The starting design is a helical minibinder of 86 residues, and it has no reliably predicted position on its target, a YopX protein domain-containing protein from Gammaproteobacteria. All structures and effects on binding described here are a model's estimates, presumably sensible but never measured.

Target sequence: MIDYIIRLIRQCFPLQVKWVSWDGNILTLSGKDWSFSTISAWRVLGDASSIEYACWDEAVEKRIKEFEGEKIIGVDKQGAIVTVDPVFKLSTGKQLEIFSSDTFEPWVLKLPDGQVFAGALEMGEPTISLVKSAA

Starting design: GVEEFKKILKNLLKKVKEEFKIKKKEAGKSEKKLNSVQNKLRQLARKELVKEFKKFERASDSPEEKERLREEAREFLKKLRKLLYQ

In silico complex, binder last:
């Protein structure tokens, strides 16, 4: 199920990032007919998977603006400890990792075809739920 | 209990619906503003949901009641997403 959802999301790539906002609480990436938002922790990895910065760093709102004008070209689920939080791959080779810190809908992804996916916890297991099918 | 929690969530959804109508009209045709309104309202409503859920969960003596509270929270989130993203 999760791998199928990942494939559905990948069908909408590349996603052109037109706007990025961070207000200390909500991270939003968006563009034409799509948006991603999260209230959870996040960090950015560089080309060699080195940690470059994270949401709690000072002045990070200026740094994350680097994603404006870039494209999301890939997504994977996080690491070996069963977390379905997304890791987005940018056209620059950088990665945006999302770390859910809450039980209820830590992130939402609205896609250009009308699909909406959200992070969720079912039966004590992290998962991704389809909120809205393609129109 | 669960019935009181359901009533609080119903009222919260009503408030979000009223606020979304206003904010959607203010956003006009701006996709950027509409996305911001949708995401901001969802996160604010979710924050209030979590606050109320934790209050009722902490007050509950019963694992069965706690699971019913979780089910109501999940149902609220489904309705909220439908409201904002349809």
């Amino acid at each position: 199920m999760i791998d199928y959802i990942i494939r559905l999301i990948r069908q909408c790539f590349p996603l052109q990032v037109k706007w990025v906002s961070w207000d200390g609480n909500i991270l939003t990436l968006s563009g034409k007919d799509w948006s991603f938002s999260t209230i959870s922790a996040w960090r950015v990895l560089g080309d060699a998977s080195s940690i470059e910065y994270a949401c709690w760093d000072e002045a990070v709102e200026k740094r994350i603006k680097e994603f404006e004008g870039e494209k999301i070209i890939g997504v994977d689920k996080q690491g070996a400890i069963v977390t379905v939080d997304p890791v987005f791959k940018l056209s620059t080779g950088k990665q945006l990792e999302i770390f859910s810190s809450d039980t209820f809908e830590p992130w939402v992804l609205k896609l250009p075809d009308g699909q909406v996916f959200a992070g969720a916890l079912e039966m004590g297991e992290p998962t991704i739920s389809l909120v809205k099918s393609a129109a | 209990g669960v019935e009181e929690f359901k009533k609080i969530l119903k009222n919260l959804l009503k408030k979000v619906k009223e606020e979304f109508k206003i904010k959607k009209k203010e956003a006009g045709k701006s996709e950027k503003k509409l996305n911001s309104v949708q995401n901001k309202l969802r996160q604010l409503a979710r924050k209030e949901l979590v606050k109320e859920f934790k209050k009722f969960e902490r007050a509950s003596d019963s694992p069965e009641e706690k699971e019913r509270l979780r089910e109501e929270a999940r149902e609220f989130l489904k309705k909220l997403r439908k409201l904002l993203y349809q």

Edited residues always belong to the binder, and the partners they contact belong to the target.

## Methionine at 32

Changing lysine 32 to methionine, in the second helix, leaves predicted binding about the same. Removing the positive charge does not settle the binder onto the target, so the starting design remains the running best.

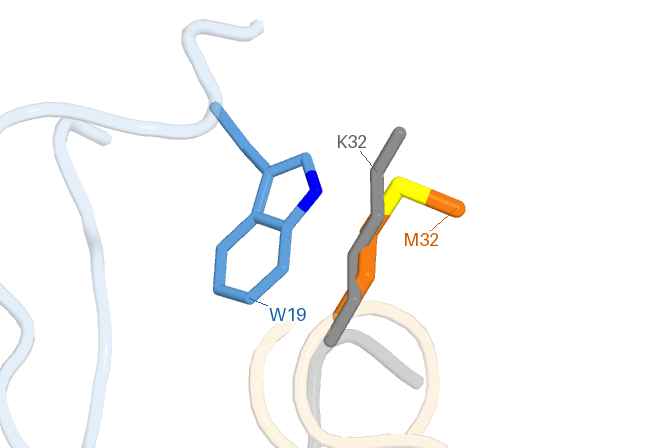
Lysine 32 to methionine near target Trp19, with the old side chain gray, the new one orange and target residues blue. Only one of the repeated predictions is pictured each time, with dashes for its possible hydrogen bonds; some don't hold up in repeat predictions, and the text doesn't count them.

## Glutamate at 32

Lysine 32 to glutamate also comes out level in the prediction and is dropped. Whether this side chain is positive, neutral or negative, no dependable pose emerges.

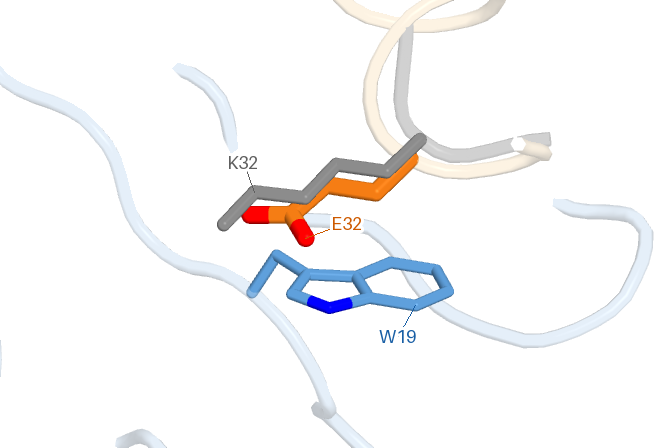
Lysine 32 to glutamate, with target Trp19.

## Glutamine at 40

Lysine 40 to glutamine makes no real difference to predicted binding. This helix 2 residue loses its charge, the binder's placement stays uncertain, and the edit is left behind.

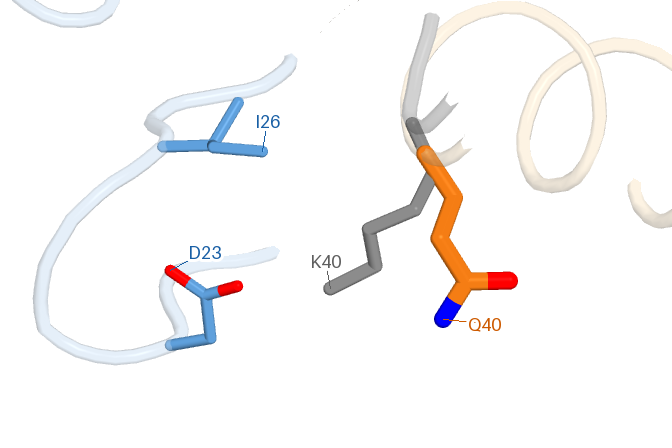
Lysine 40 to glutamine, with target Asp23 and Ile26.

## Positions 43 and 53

Glutamine 43 to threonine with phenylalanine 53 to glycine is predicted to weaken binding. Both residues tend to suit a helix less well than those they replace, but with no firm pose before or after, contacts cannot explain the loss.

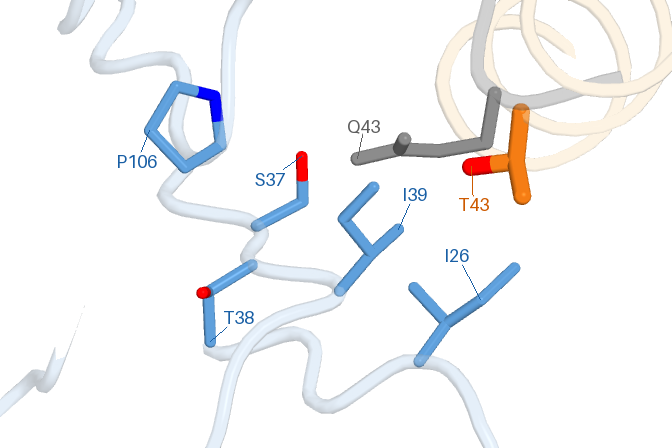
Glutamine 43 to threonine, with target Ile26, Ser37, Thr38 and Ile39.

## Positions 43 and 85

Glutamine 43 to histidine with tyrosine 85 to phenylalanine comes out ahead in the prediction, and a well-defined complex appears. His43 rests against the target's Ile26, Ser37, Thr38 and Ile39 and hydrogen-bonds to Ser37, a good use of a ring that is both flat and polar. Phe85, in helix 3, lies against Val108 and Lys110, whose hydrocarbon portions suit a nonpolar ring. The credit cannot be divided, and both edits enter the running best.

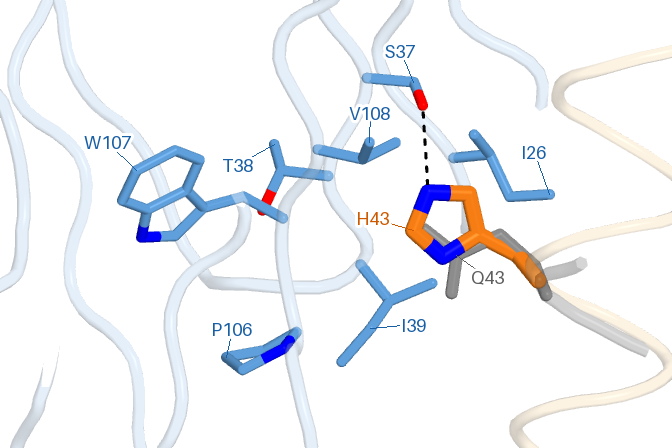
Glutamine 43 to histidine, with target Ile26, Ser37, Thr38 and Ile39.

## Glycine at 31

Glutamate 31 to glycine is predicted to weaken binding sharply. Glu31, in helix 2, touches the target's Trp19 and Lys32 and hydrogen-bonds to the backbone of Asp33, despite their like charges. Glycine offers no side chain and may loosen the helix. The pose dissolves, and glutamate stays.

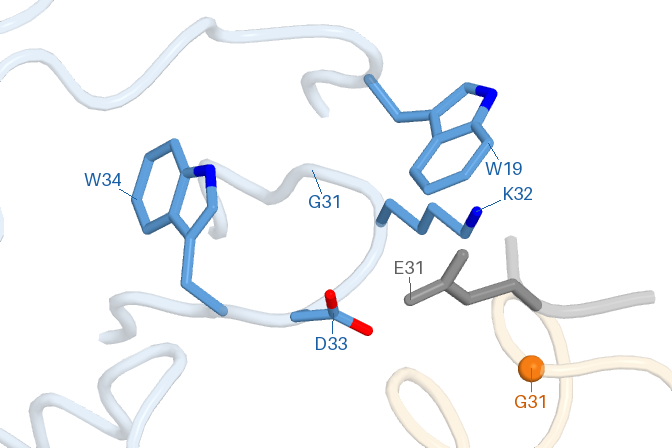
Glutamate 31 to glycine, with target Trp19, Lys32 and Asp33.

## Leucine at 43

With histidine 43 to leucine, the variant falls far behind in the prediction and loses its defined placement. Leucine could cover the target's isoleucines but cannot hydrogen-bond to Ser37, which suggests that hydrophobic bulk alone is insufficient here. His43 is retained.

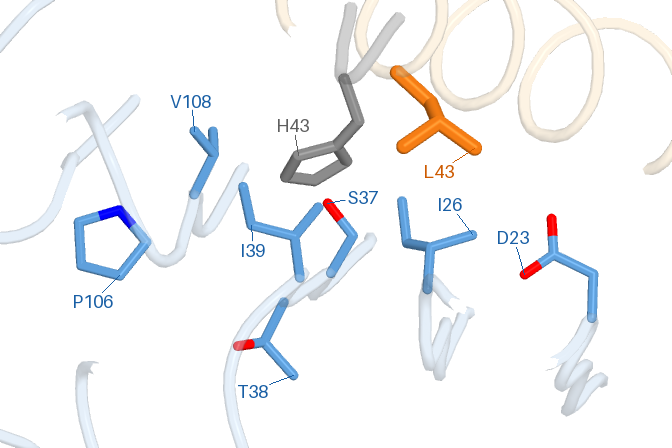
Histidine 43 to leucine, with target Ile26, Ser37, Thr38 and Ile39.

## Histidine at 35

Asparagine 35 to histidine is predicted to strengthen binding greatly. In helix 2, Asn35 touches only the target's Ser30, whereas histidine reaches Trp19, Ser30 and Ser35 and hydrogen-bonds to Ser30. A polar ring seems well matched to this strand surface of tryptophan and serines. Elsewhere, binder Arg81 gains contact with Val116, and binder Lys54 loses a salt bridge to Asp102. This becomes the running best.

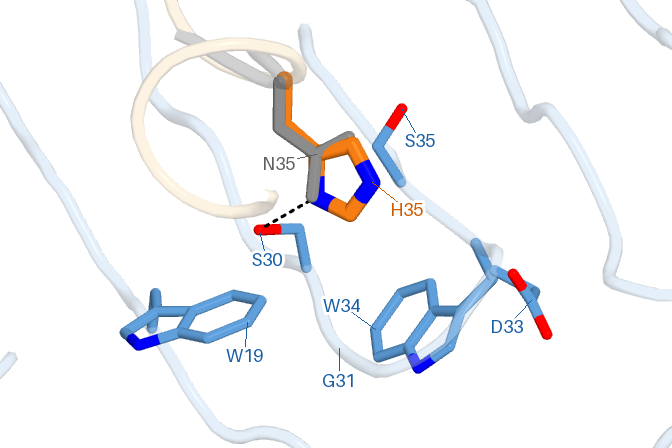
Asparagine 35 to histidine, with target Trp19, Ser30 and Ser35.

## Positions 46 and 85

Arginine 46 to methionine with phenylalanine 85 to isoleucine comes out far behind in the prediction, with no settled pose, and is discarded. Arg46, in helix 2, forms a salt bridge with the target's Asp102 and hydrogen bonds to the backbone of Thr103 and Phe104, which methionine cannot reproduce. Isoleucine also removes the ring lying on Val108, Lys110 and Val116. Either loss could be responsible.

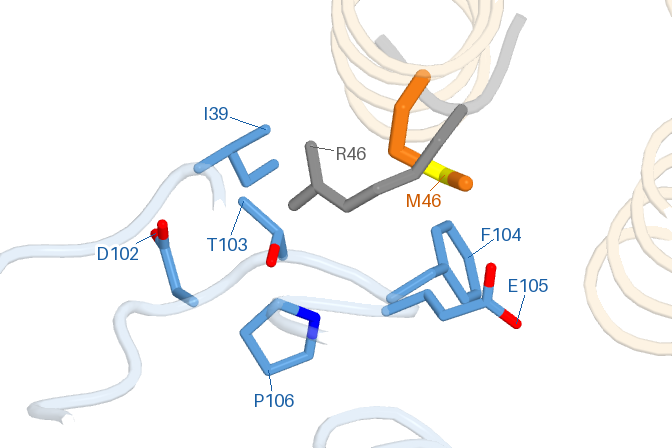
Arginine 46 to methionine, with target Asp102, Thr103 and Phe104.

## Positions 42 and 64

Arginine 42 to phenylalanine with glutamate 64 to lysine is predicted to strengthen binding. Phe42, in helix 2, keeps arginine's contact with the target's Glu105 and Val108 but gives up a salt bridge and a backbone hydrogen bond to Glu105. Binder Arg46 and Arg81 now press against that glutamate, while Arg46 loses its links to Pro106 and the Phe104 backbone.

Nonpolar cover may suit this spot better than another charge. Position 64, in helix 3, has no lasting target contact in either form, though an indirect contribution remains possible. Both edits are carried forward.

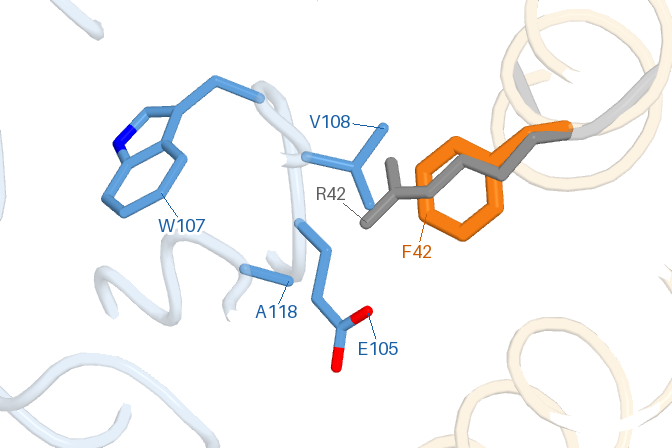
Arginine 42 to phenylalanine, with target Glu105 and Val108.

## Positions 35 and 81

Combining histidine 35 to tyrosine with arginine 81 to serine causes a large drop in predicted binding, and the pose becomes uncertain. Tyrosine may be too long for histidine's place beside target Ser30. Serine cannot replace Arg81 of helix 3, which forms a salt bridge with Glu105, hydrogen-bonds to Ser129 and touches Val116. The effects cannot be separated, and neither edit is kept.

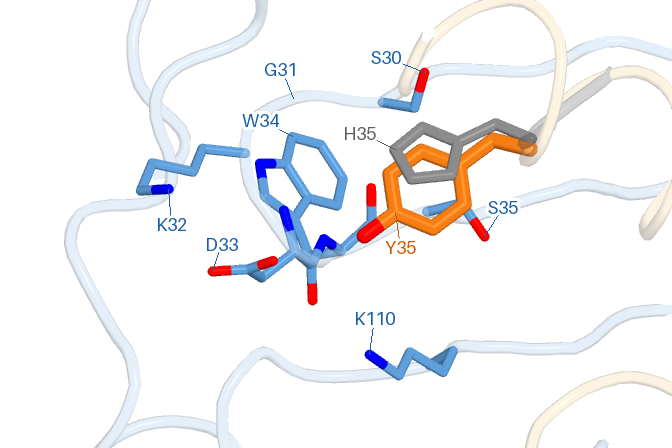
Histidine 35 to tyrosine, laid onto the earlier design's pose, with target Ser30 and Ser35.

## Positions 31 and 53

Glutamate 31 to histidine with phenylalanine 53 to valine comes out behind in the prediction and is set aside. His31 still touches the target's Trp19 and Lys32, but its backbone hydrogen bond goes to Lys32 instead of Asp33. Binder His35 likewise trades its Ser30 bond for backbone partners. Val53 still meets Phe104, with a smaller side chain. Either the rearranged bonds or the reduced cover may be costly.

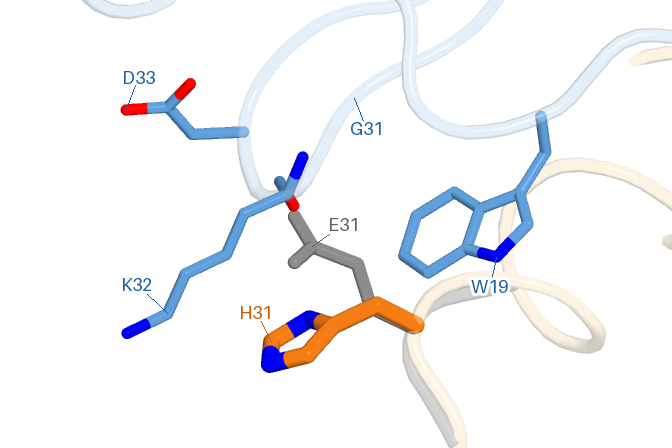
Glutamate 31 to histidine, with target Trp19, Lys32 and Asp33.

## Arginine at 73

Alanine 73 to arginine, in helix 3, is predicted to weaken binding. Arginine keeps alanine's contact with target Phe104 and adds a salt bridge to Glu122, but binder Phe53 and Leu77 both lose touch with Phe104. The long side chain probably disrupts a hydrophobic cluster worth more than the new ion pair. Alanine stays.

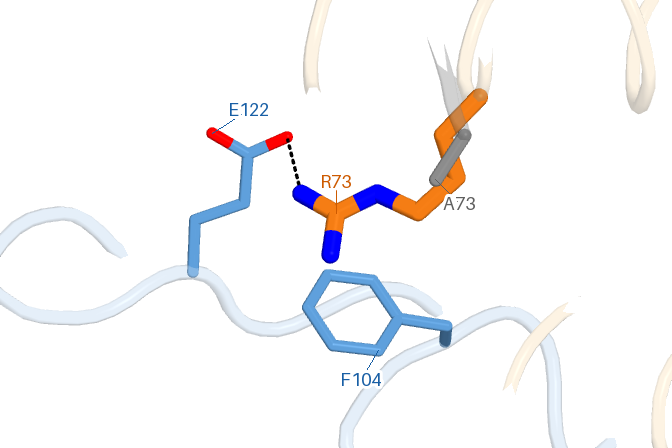
Alanine 73 to arginine, with target Phe104 and Glu122.

## Tryptophan at 31

Glutamate 31 to tryptophan trails the running best in the prediction. The large ring spreads over the target's Lys18, Trp19, Ser30, Gly31 and Lys32, yet the hydrogen bond to the Asp33 backbone disappears. Glycine and histidine also lack that bond, so it may matter more than broad contact.

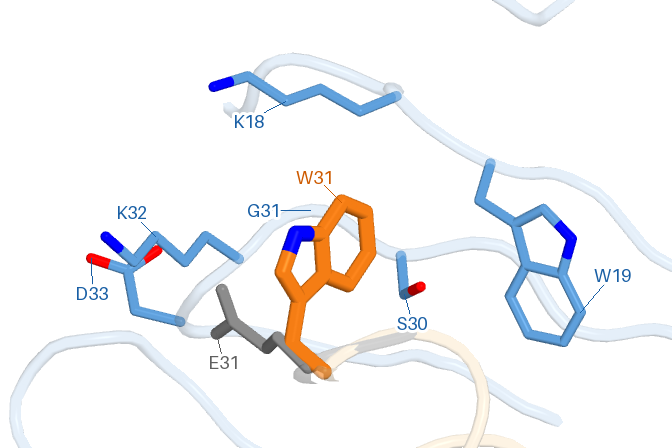
Glutamate 31 to tryptophan, with target Lys18, Trp19, Ser30, Gly31, Lys32 and Asp33.

## Positions 43 and 85 revisited

Histidine 43 to glutamine with phenylalanine 85 to tryptophan is predicted to weaken binding and is not adopted. Gln43 still hydrogen-bonds to target Ser37, but it no longer reaches Ile39, and neither does binder Arg46. Trp85 keeps phenylalanine's partners and adds a hydrogen bond from its backbone to Ser133, while binder His35 loses its bond to Ser30. Together with the leucine result, this hints that position 43 benefits from both polarity and histidine's shape, although tryptophan may share the blame.

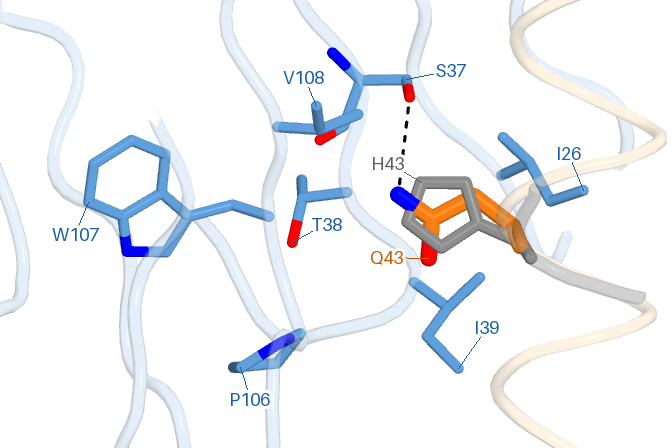
Histidine 43 to glutamine, with target Ile26, Ser37, Thr38 and Ile39.

## Positions 43 and 77

Histidine 43 to tyrosine with leucine 77 to glutamine lands far behind in the prediction, without a reliable pose. Tyrosine may overfill the site beside target Ser37, while glutamine puts a polar group in helix 3 where leucine lies against Phe104 and Glu105. Either could explain the result, and both are dropped.

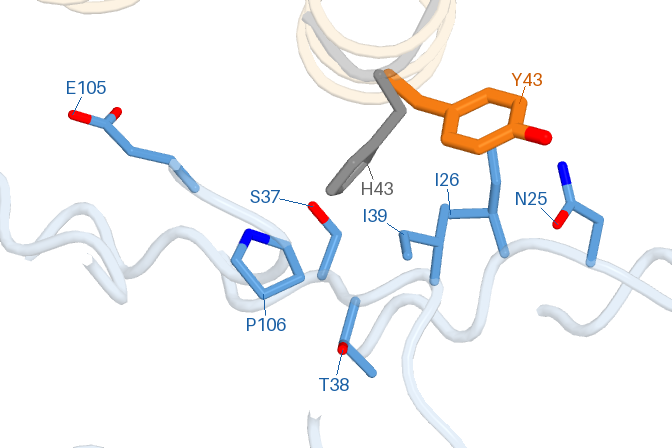
Histidine 43 to tyrosine, laid onto the earlier design's pose, with target Ile26, Ser37, Thr38 and Ile39.

## Positions 53 and 86

Phenylalanine 53 to lysine with glutamine 86 to tryptophan lowers predicted binding, so the running best stands. Lys53 exchanges contact with target Phe104 for a salt bridge to Glu122, echoing the trade at position 73. At the binder's tail, Gln86 rests on Lys132, whereas tryptophan only grazes Ser133 and Ala134. Both edits give up packing, a plausible cause.

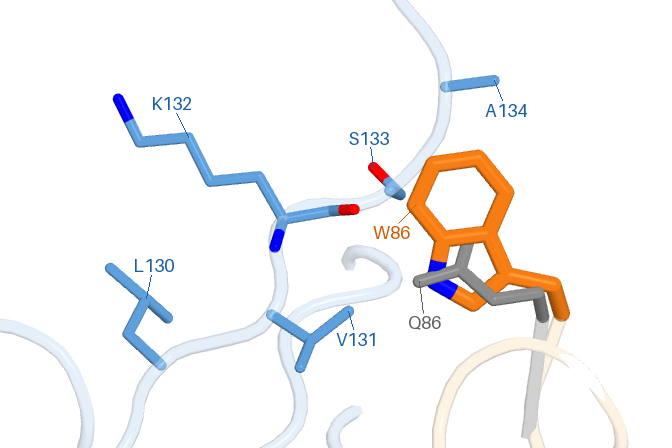
Glutamine 86 to tryptophan, with target Lys132, Ser133 and Ala134.

## Positions 32 and 77

Lysine 32 to arginine with leucine 77 to phenylalanine finishes about even in the prediction and is not kept. Arg32 still touches target Trp19 but sits near the like-charged Lys65. Phe77 keeps leucine's contacts with Phe104 and Glu105. Binder Leu49 gains contact with Phe104 while Arg46 loses its hold on Thr103 and Glu105, so gains and losses may cancel.

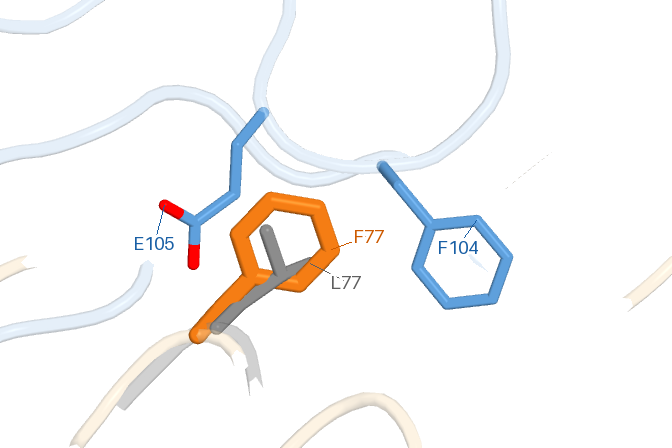
Leucine 77 to phenylalanine, with target Phe104 and Glu105.

## What the target favors

The best design overall carries histidine at 35 and 43, phenylalanine at 42 and 85, and lysine at 64. It has a well-defined modelled interface and is predicted to bind far more strongly than the start.

Final design: GVEEFKKILKNLLKKVKEEFKIKKKEAGKSEKKLHSVQNKLFHLARKELVKEFKKFERASDSPKEKERLREEAREFLKKLRKLLFQ

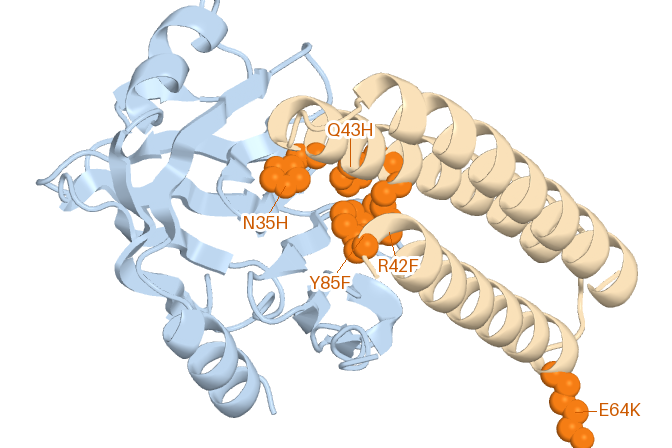
The final complex, with the target pale blue, the binder pale orange and side chains that differ from the start as orange spheres.

The predictions favor compact, polar rings along helix 2: His35 against the target's Trp19 and Ser30, and His43 against Ser37 and the nearby isoleucines. Glu31 is preferred where it reaches the Asp33 backbone. Around target Phe104, they favor a hydrophobic cluster of binder Phe53, a small Ala73, and leucine or perhaps phenylalanine at 77. Binder Phe42 and Phe85 cover Val108, and Arg46 and Arg81 supply positive partners for Asp102 and Glu105, although these four are tested only in paired edits.

The predictions argue against replacing the binder's Glu31 with glycine or a ring, making position 43 purely hydrophobic, or reaching for target Glu122 at the expense of packing on Phe104. Added contacts or salt bridges alone do not ensure stronger predicted binding.